# Side-chain swaps in an antibody Fv against a Streptomyces acyl carrier protein

Target, an acyl carrier protein from Streptomyces: MAVLSDELVECLIQGLGVPPDTIAPDATFEDLGLDSLALLELTVIYQEKTGYEPTGITPQSTLLEASTALQAHDDPAGAAPPLAKGTP

Starting antibody Fv: VH: EVQLVESGGGVVQPGRSLRLSCAASGFTFSDYVMHWVRQAPGKGPEWVAVIFTGYANTHSADSVKGRFTISRDNSFNTLYLQMNSLGPEDTAVYYCARILYDPEREKYSEIFDFWGQGTLVTVSS VL: QSVLTQPPSVSGAPGQRVTISCTGSSSNIGSFFSVHWYQQLPGRAPKLLIFDDDERPSGVPDRFSGSKSGTSASLAITGLQTEDEAYYYCQSLDLSLIAGVFGGGTKVTVL

The two are predicted to dock like this:
Amino acid sequence: MAVLSDELVECLIQGLGVPPDTIAPDATFEDLGLDSLALLELTVIYQEKTGYEPTGITPQSTLLEASTALQAHDDPAGAAPPLAKGTP
Amino acid sequence: EVQLVESGGGVVQPGRSLRLSCAASGFTFSDYVMHWVRQAPGKGPEWVAVIFTGYANTHSADSVKGRFTISRDNSFNTLYLQMNSLGPEDTAVYYCARILYDPEREKYSEIFDFWGQGTLVTVSS
Amino acid sequence: QSVLTQPPSVSGAPGQRVTISCTGSSSNIGSFFSVHWYQQLPGRAPKLLIFDDDERPSGVPDRFSGSKSGTSASLAITGLQTEDEAYYYCQSLDLSLIAGVFGGGTKVTVL
């Protein structure tokens, strides 16, 4: 069962000032009102907080999808998913 | 009338430091994300650093990380670039540039809608 | 060096059409980020020419137009005039570099 990344949610709330009551797993970054520059700022904040390069995040990603991508990327020991032949 | 005026460029020896300033007028400076962008002779622009609004988060290009620091003083409408450990590869015209902001929608785009005239930095022995 | 690739030069006679290509990758133009274009006259700072792929700021003539497809973008200048002789740069956001990236520039020469 996938869960929201605590680090991502903290970056959204504390780093960008996103209202906590708008945080939901199925909300997209666009739904939160984040434009491309805000998404870029989010990736800067996340990288500085965690030390990991954020990859696989788009404006159309849900917070849950983004959390899953970040947690897989940030966990070098556990996240060897079966390599997809390409994402759709 | 929007204006961005850079200053502080000059000729310096390798290993030295230089501090650039950019005086902003004609807009609400604190509302705008600001950049330094440089252009080496005969080359295209290369972004150097960004400073965001609000919490004033910053980000720098890998080529200058650890050596250059972007900062701003919103009470004096001034953007700064502190450049340390300068080398010949840093020779360029340095531009202050602002990011397009739509105040009605509180929305940004990665569009450099105004650039200053630039200030030349030459690193030469 | 330049993340976005442009031809170093193009030329045309007055009244002709020229195009400038801008080739990127999936981390920038291919990530659905908009492409912006800047004109730089000799000795001057760059000036915004086209934004959001195909939008013109006030004061930019309609003979300038932009388009984007896949990982590439194109700037077209129709009715070429002597005053169009300049360098032209494309720009997009790049998620891998966490930055805006520019093309190396294309010199337009009016024959």
């Amino acid at each position: 069962m996938a869960v929201l990344s605590d680090e991502l949610v903290e970056c959204l709330i504390q780093g960008l000032g996103v209202p906590p009551d708008t945080i939901a797993p199925d909300a997209t970054f666009e739904d939160l009102g984040l434009d491309s520059l805000a998404l870029l700022e989010l990736t800067v904040i996340y990288q500085e907080k965690t030390g990991y390069e954020p990859t696989g995040i788009t404006p159309q990603s849900t917070l849950l999808e983004a959390s899953t991508a970040l947690q897989a990327h940030d966990d070098p020991a556990g996240a060897a998913p079966p390599l997809a032949k390409g994402t759709p | 009338e929007v204006q961005l005026v850079e200053s502080g460029g000059g000729v310096v020896q390798p290993g030295r430091s230089l501090r650039l300033s950019c005086a902003a007028s004609g807009f609400t400076f604190s509302d705008y994300v600001m950049h330094w962008v440089r252009q080496a002779p005969g080359k295209g622009p290369e972004w150097v650093a960004v400073i965001f609004t609000g919490y004033a988060n910053t980000h720098s290009a890998d080529s200058v990380k650890g050596r250059f620091t972007i900062s701003r003083d919103n009470s004096f409408n001034t953007l700064y670039l502190q450049m340390n450990s300068l080398g010949p590869e840093d020779t360029a015209v340095y531009y202050c540039a602002r990011i397009l902001y739509d105040p009605e929608r509180e929305k940004y785009s990665e569009i450099f809608d105004f650039w200053g005239q630039g200030t030349l930095v030459t690193v030469s022995s | 060096q330049s993340v976005l690739t442009q031809p170093p030069s193009v030329s045309g006679a007055p009244g002709q059409r020229v195009t400038i290509s801008c080739t990127g990758s999936s981390s920038n133009i291919g990530s659905f980020f908009s492409v912006h274009w800047y004109q730089q006259l000799p000795g001057r700072a760059p000036k915004l020419l086209i934004f959001d792929d195909d939008e013109r700021p006030s004061g930019v003539p309609d003979r300038f137009s932009g388009s984007k497809s896949g990982t590439s973008a194109s700037l077209a200048i129709t009715g070429l005039q002597t005053e169009d002789e300049a360098y032209y740069y494309c720009q997009s956001l790049d998620l891998s570099l966490i930055a805006g990236v520019f093309g190396g520039g294309t010199k337009v020469t009016v024959l």

The site is largely helical, with hydrophobic Leu37, Leu40 and Val44 flanked by acidic Asp35 and Glu41. Heavy Val33, Phe52, Tyr108 and Glu110 surround Leu37, while light Leu93 and Ile98 cover Leu40.

Antibody residues are marked heavy or light, and unmarked residues are the target's. Numbering is sequential along each chain. All structures and outcomes are computed predictions about the interface, not measurements. Each round modifies the incumbent, the best design so far, and is compared with it.

## Round 1: heavy I99T, light D53N and I98K

Light Ile98 rests against Leu40 and Thr43, heavy Ile99 grazes Leu37, and light Asp53 has no lasting contact. The swaps are predicted to improve binding greatly, and all three are carried forward.

In a shifted pose, light Lys98 lies along Val44 and forms a salt bridge with Glu53, and heavy Ser109 hydrogen-bonds to Asp35. Lysine plausibly suits a spot where hydrophobic surface meets an acid, although its contribution is not isolated.

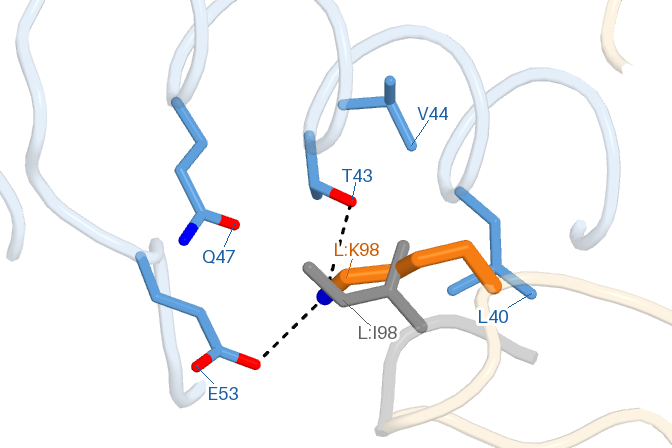
Light I98K near Leu40, Val44 and Glu53, with the old side chain gray, the new one orange and target residues blue. In every panel, a dashed line is a polar contact in that particular model; the text goes by what most predictions agree on, which may be fewer bonds.

## Round 2: heavy L100G, K107R and I111G

Of these CDR-H3 residues, only heavy Lys107 reaches the target, brushing Asp35. Predicted binding is essentially unchanged, so the incumbent stays.

The arginine skims Gly33 and Asp35. The Fv resettles, and added contacts with Leu40 and Val44 may offset lost hydrogen bonds to Gly15 and Asp35.

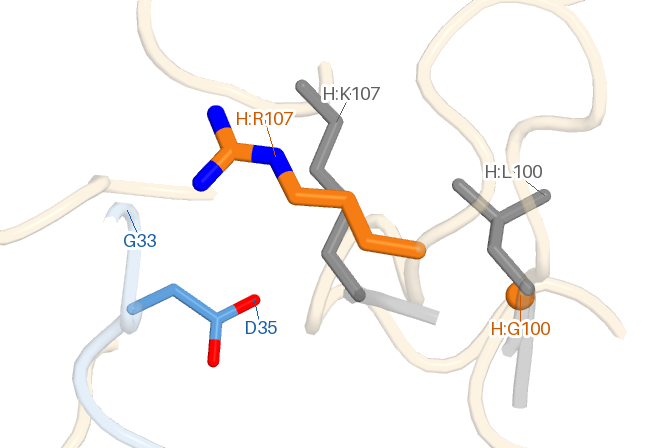
Heavy K107R and L100G with Gly33 and Asp35, the old binder overlaid on the new pose.

## Round 3: heavy H59L, light D94Y and K98Y

Heavy His59 and light Lys98 both contact Val44, the lysine also pairing with Glu53, and light Asp94 grazes Leu40. This combination is predicted to impair binding severely.

No reliable pose emerges. Tyrosine cannot keep the salt bridge, which is one possible cause.

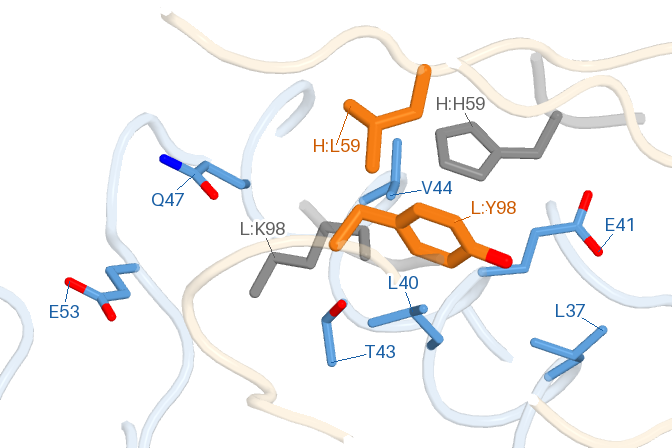
Light K98Y and heavy H59L near Leu40, Val44 and Glu53.

## Round 4: heavy H35Y and E110D, light K98L

Heavy His35 is at the edge of Leu37, heavy Glu110 contacts Leu37 near the like-charged Asp35, and light Lys98 pairs with Glu53. A large loss of binding is predicted.

The complex cannot be modelled with confidence. Leucine removes the positive charge facing Glu53, but the other swaps may also contribute.

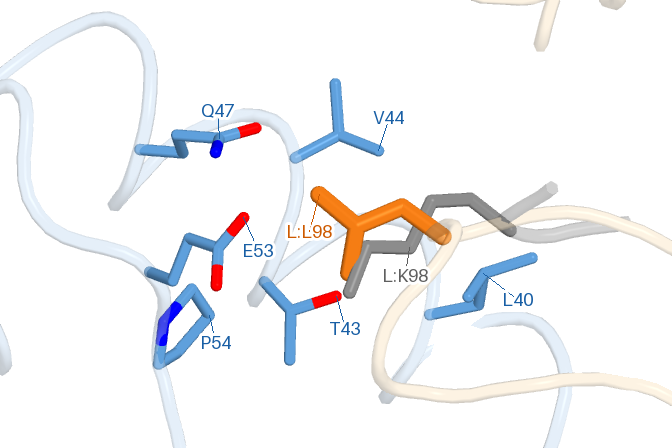
Light K98L near Val44, Gln47 and Glu53.

## Round 5: light S26R, S27R and D94S

Neither serine holds a target contact, and light Asp94 only brushes Leu40. The set is predicted to impair binding sharply.

The pose becomes uncertain, and the old contacts do not explain why. Extra positive charge is evidently no guarantee against this acidic target.

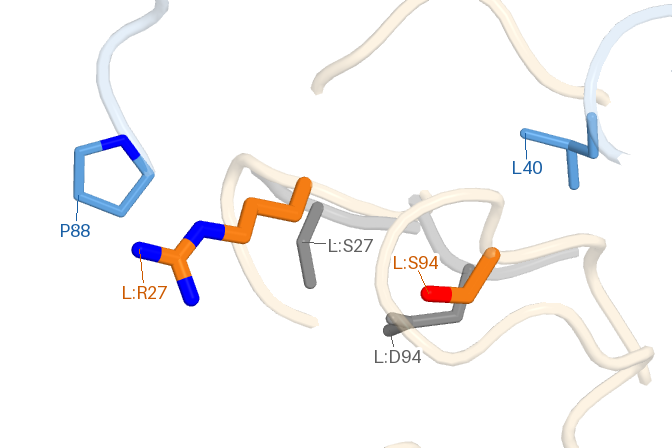
Light D94S and S27R with Leu40 and Pro88, the variant overlaid on the earlier pose.

## Round 6: heavy E106T, light F32M and D94S

Heavy Glu106 contacts Gly33, light Phe32 lies against Thr58 and Pro59, and light Asp94 skims Leu40. Predicted binding falls steeply.

The methionine moves to Gln60, and the other two positions lose contact. A flat ring probably fits the proline-containing loop better than a flexible chain does.

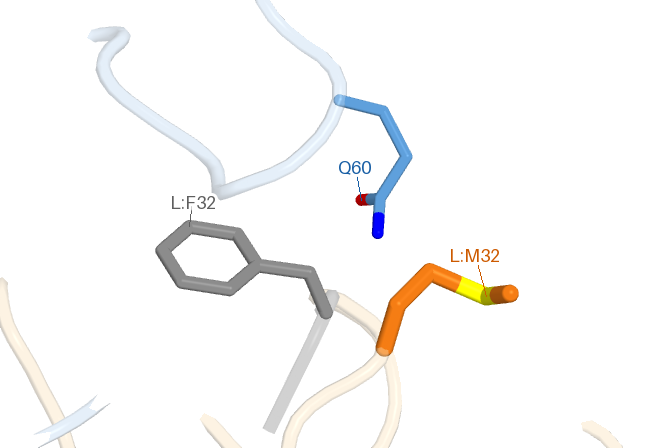
Light F32M beside Gln60, the old binder overlaid on the new pose.

## Round 7: heavy K107L, S109R and E110T

Heavy Lys107 grazes Asp35, heavy Ser109 hydrogen-bonds to it, and heavy Glu110 contacts Leu37. These swaps are predicted to impair binding greatly.

The pose changes. The leucine reaches Leu34, but the arginine and threonine make only glancing contacts. Arginine forms no salt bridge with Asp35, which suggests that geometry matters as much as charge here.

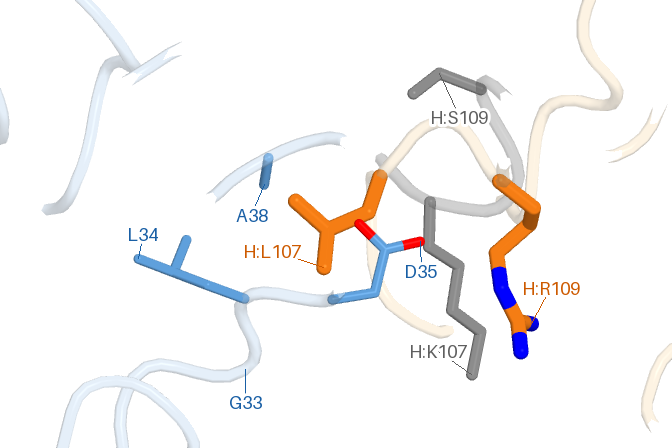
Heavy K107L and S109R near Leu34 and Asp35, the old binder overlaid on the new pose.

## Round 8: heavy Y55L and Y108R, light F33R

Heavy Tyr55 covers Gly17, the backbone of heavy Tyr108 hydrogen-bonds to Asp35, and light Phe33 contacts Ser36 and Leu40. Binding is predicted to be much weaker.

The Fv shifts, the leucine loses contact, and both arginines touch only lightly. Removing three aromatic rings likely costs too much close packing.

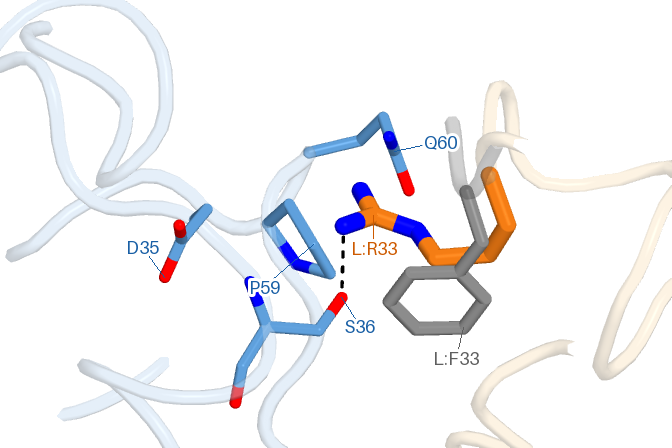
Light F33R near Ser36 and Pro59, the old binder overlaid on the new pose.

## Round 9: heavy V50I, light S26M and S27Q

Heavy Val50 just reaches Leu37, and the two light serines have no steady partner. The trio is predicted to impair binding.

The isoleucine gains contact with Leu37 as heavy Phe52 loses it, so the extra bulk may displace a useful neighbor. The light swaps add no contacts.

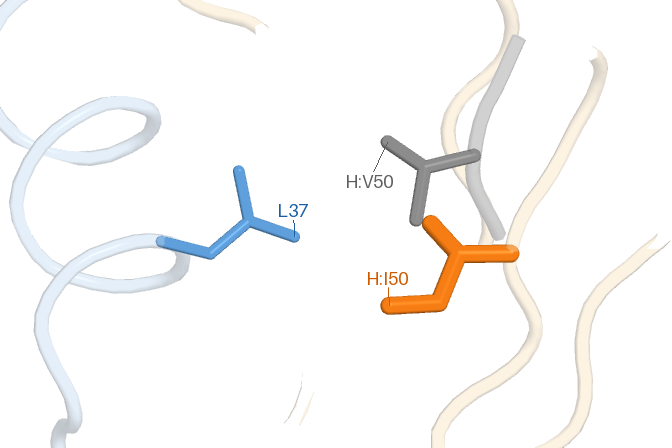
Heavy V50I beside Leu37.

## Round 10: heavy K107R and Y108L, light K98S

Heavy Lys107 brushes Asp35, heavy Tyr108 bonds to it through the backbone, and light Lys98 spans Val44 and Glu53. The prediction is for weaker binding.

The arginine sits closer to Asp35, but the backbone bond and the salt bridge both disappear. Serine is uncharged and probably too short to reach Glu53.

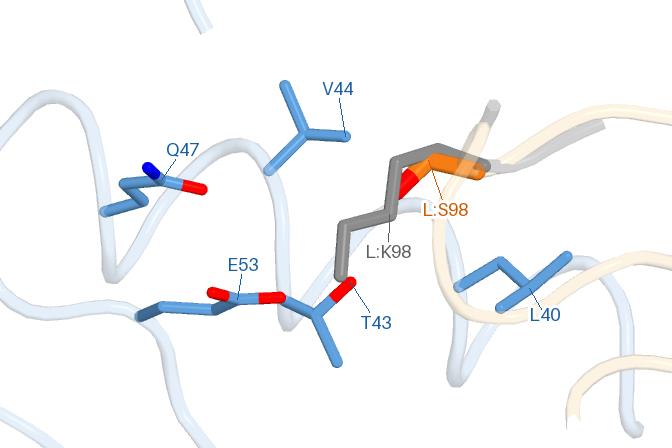
Light K98S near Thr43, Val44 and Glu53.

## Round 11: heavy F52Y, Y108K and S109A

Heavy Phe52 contacts Leu37, Ala38 and Glu41, while heavy Tyr108 and Ser109 hydrogen-bond to Asp35. Together the swaps are predicted to impair binding substantially.

The new tyrosine bonds to the Ala38 backbone but leaves Glu41. The lysine only grazes Asp35, and the alanine keeps just its backbone bond there. These losses apparently outweigh the added bond.

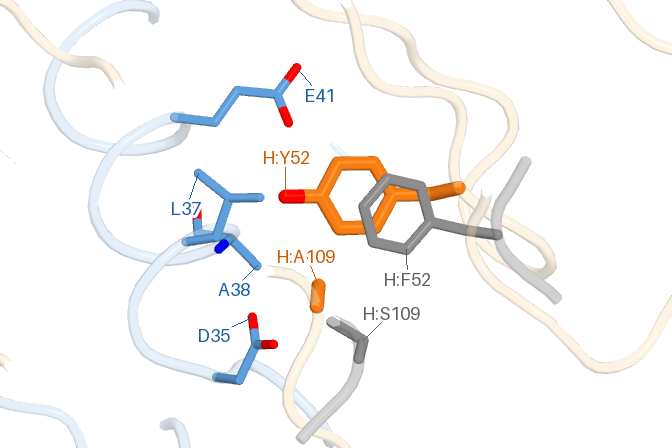
Heavy F52Y and S109A near Asp35, Leu37, Ala38 and Glu41.

## Round 12: light F32H, F33N and A99V

Light Phe32 covers Thr58 and Pro59, light Phe33 covers Ser36 and Leu40, and light Ala99 skims Leu40. Modelled binding drops sharply.

In an altered pose, the histidine moves to Gln60, the asparagine hydrogen-bonds to Ser36, and the valine makes no contact. Polar groups seem to be poor substitutes for the two hydrophobic rings.

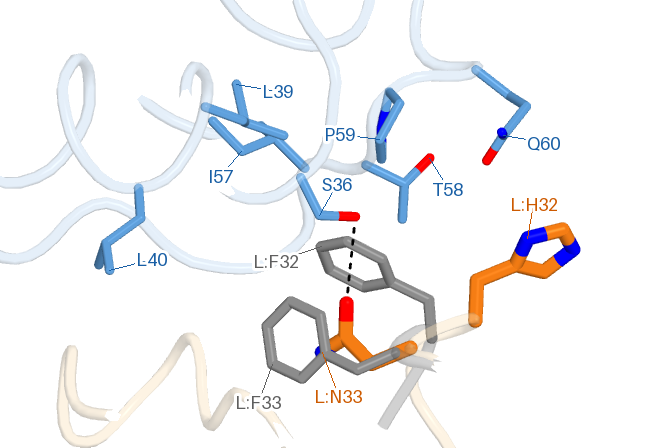
Light F32H and F33N near Ser36, Leu40, Pro59 and Gln60.

## Round 13: heavy G54P, A56G and I111G

Heavy Gly54 and Ala56 in CDR-H2 and heavy Ile111 in CDR-H3 all lack steady target contacts. The swaps are predicted to improve binding, and this design becomes the incumbent.

The new residues make no contacts either, but heavy Val33 gains Leu37, heavy Phe52 gains Leu40, and heavy Tyr55 gains Leu16. Heavy Glu110 no longer crowds Asp35, and the heavy Ser109 bonds are lost. Proline restricts a backbone and glycine frees it, so reshaped loops may explain the gain.

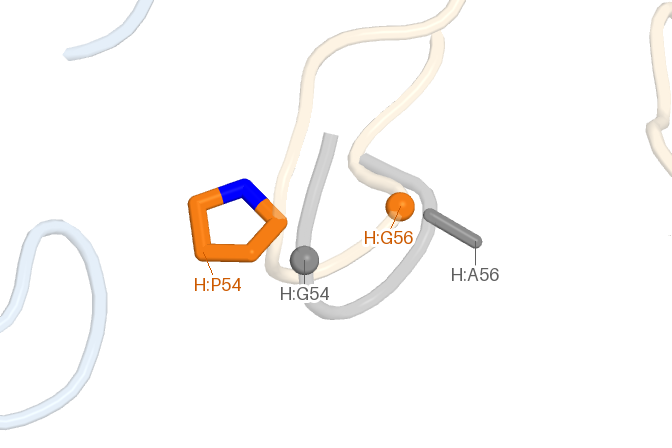
Heavy G54P and A56G, the old binder overlaid on the new pose, with no target residue close enough to draw.

## Round 14: heavy T53L, N57G and S109L

Heavy Asn57 now hydrogen-bonds to Glu41 and contacts Ile45, while heavy Thr53 grazes Glu41 and heavy Ser109 grazes Leu37. This set is predicted to impair binding.

Both leucines stay peripheral, and heavy Tyr55 leaves Leu16 and Gly17. Glycine has no side chain to offer Glu41, a likely part of the cost.

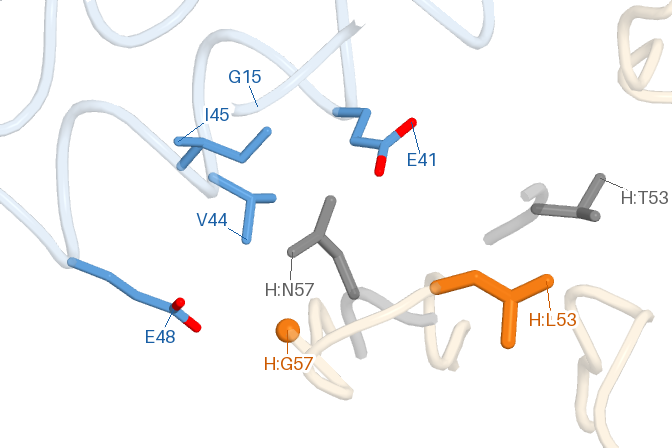
Heavy N57G and T53L near Glu41, Val44 and Ile45.

## Round 15: heavy V33K and Y55R, light A99R

Heavy Val33 contacts Leu37, heavy Tyr55 lies over Leu16 and Gly17, and light Ala99 brushes Leu40. Predicted binding declines.

Heavy Arg55 trades its packing for a hydrogen bond to the Gln14 backbone, and the other two only skim their leucines. Charged side chains probably suit these nonpolar patches poorly.

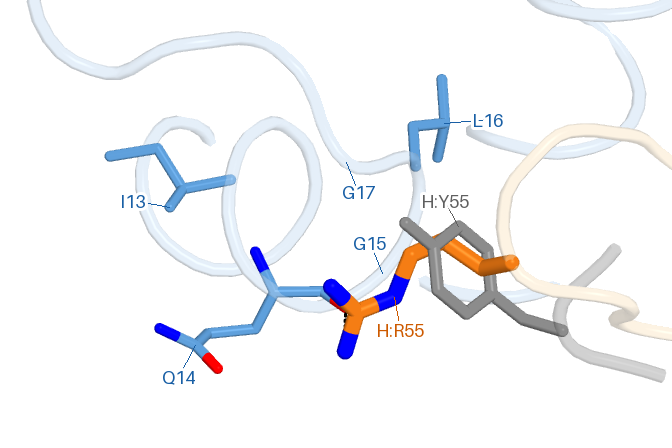
Heavy Y55R near Gln14, Leu16 and Gly17.

## Round 16: heavy Y55E, light F32H and D94N

Heavy Tyr55 covers Leu16 and Gly17, light Phe32 contacts Ser36, Leu39, Thr58 and Pro59, and light Asp94 grazes Leu40. The swaps are predicted to impair binding severely.

The glutamate and asparagine hold no contacts, and the histidine only brushes Thr58 and Gln60. New contacts from light Leu93 and Leu95 apparently cannot replace the aromatic packing.

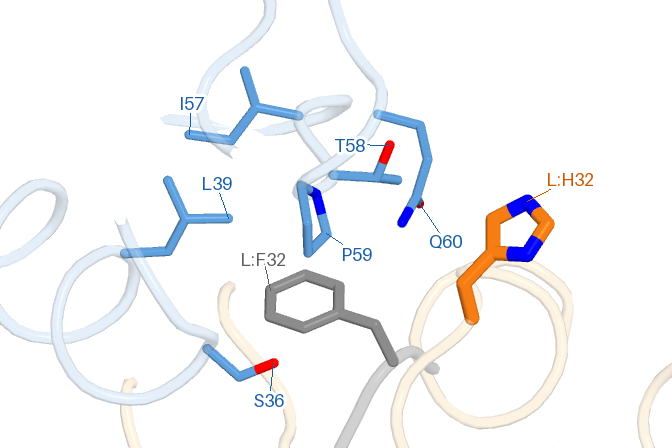
Light F32H near Leu39, Thr58, Pro59 and Gln60.

## Round 17: heavy F52H, light K98R and A99V

Heavy Phe52 contacts Leu37, Leu40 and Glu41, and light Ala99 skims Leu40. Light Lys98 runs along Thr43 and Val44 and bonds to Gln47 and Glu53. Weaker binding is predicted.

The histidine loses Leu40, and the valine remains marginal. The arginine keeps the Gln47 hydrogen bond but not the salt bridge, suggesting that lysine's shape matters along with its charge.

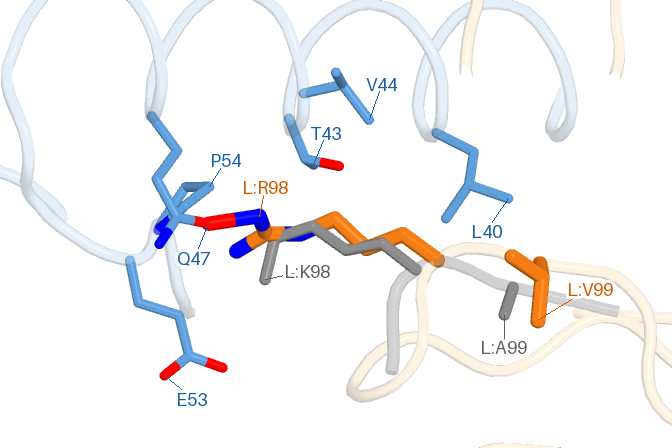
Light K98R and A99V near Leu40, Gln47 and Glu53.

## Round 18: heavy K107R and E110Q, light F32M

Heavy Lys107 contacts Asp35, heavy Glu110 lies against Ser36 and hydrogen-bonds to it, and light Phe32 spans Ser36, Leu39, Thr58 and Pro59. The predicted loss of binding is large.

The arginine keeps Asp35, the glutamine keeps only the hydrogen bond, and the methionine retains only Leu39 and Pro59. Thinner packing around Ser36 is a plausible cause.

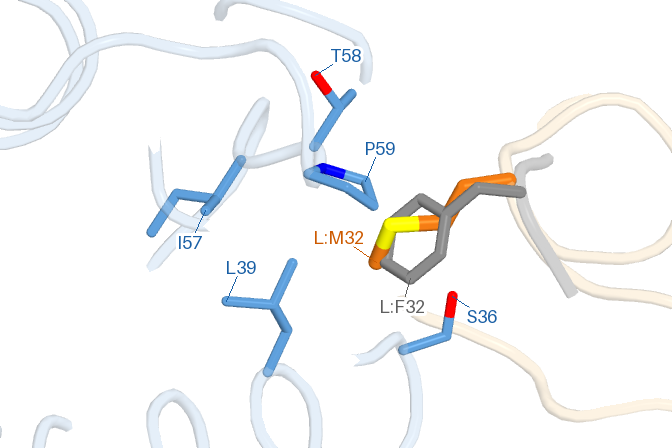
Light F32M near Ser36, Leu39, Thr58 and Pro59.

## The final design and what the target favors

The best design comes from round 13 and carries heavy G54P, A56G, I99T and I111G with light D53N and I98K. It is predicted to bind far better than the start, with moderate confidence in the modelled interface.

Final Fv: VH: EVQLVESGGGVVQPGRSLRLSCAASGFTFSDYVMHWVRQAPGKGPEWVAVIFTPYGNTHSADSVKGRFTISRDNSFNTLYLQMNSLGPEDTAVYYCARTLYDPEREKYSEGFDFWGQGTLVTVSS VL: QSVLTQPPSVSGAPGQRVTISCTGSSSNIGSFFSVHWYQQLPGRAPKLLIFDNDERPSGVPDRFSGSKSGTSASLAITGLQTEDEAYYYCQSLDLSLKAGVFGGGTKVTVL

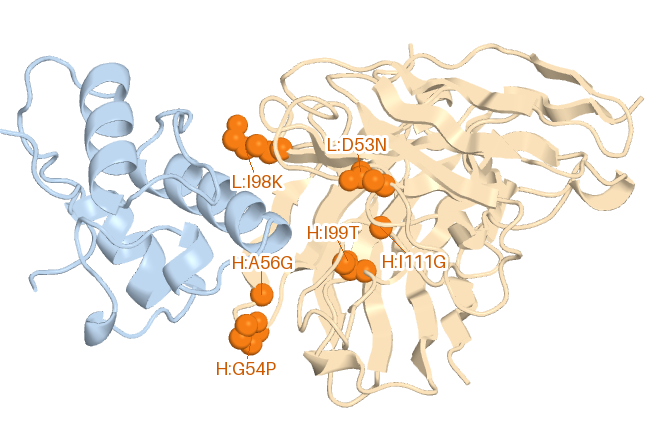
The final complex, with the target pale blue, the binder pale orange and side chains that differ from the start as orange spheres.

Because swaps always came in groups, preferences at single positions are inferences. The predictions favor aromatic cover for the target's nonpolar surface: heavy Phe52 and Tyr108 around Leu37, heavy Tyr55 over Leu16 and Gly17, light Phe33 against Leu40, and light Phe32 between Leu39 and Pro59. Compact heavy Val33 and Thr99 complete the packing on Leu37.

At the polar rim, they favor precisely placed partners: light Lys98 for Gln47 and Glu53, heavy Asn57 for Glu41, heavy Glu110 for Ser36, and the heavy Tyr108 backbone for Asp35. Proline and glycine at non-contacting loop positions may help seat these residues.

The predictions argue against replacing the contacting rings, exchanging light Lys98 even for arginine, or adding positive charge without a well-placed partner. Every variant that alters light Asp94 or heavy Glu110 also fares much worse, so both acids are best retained despite the target's negative charge.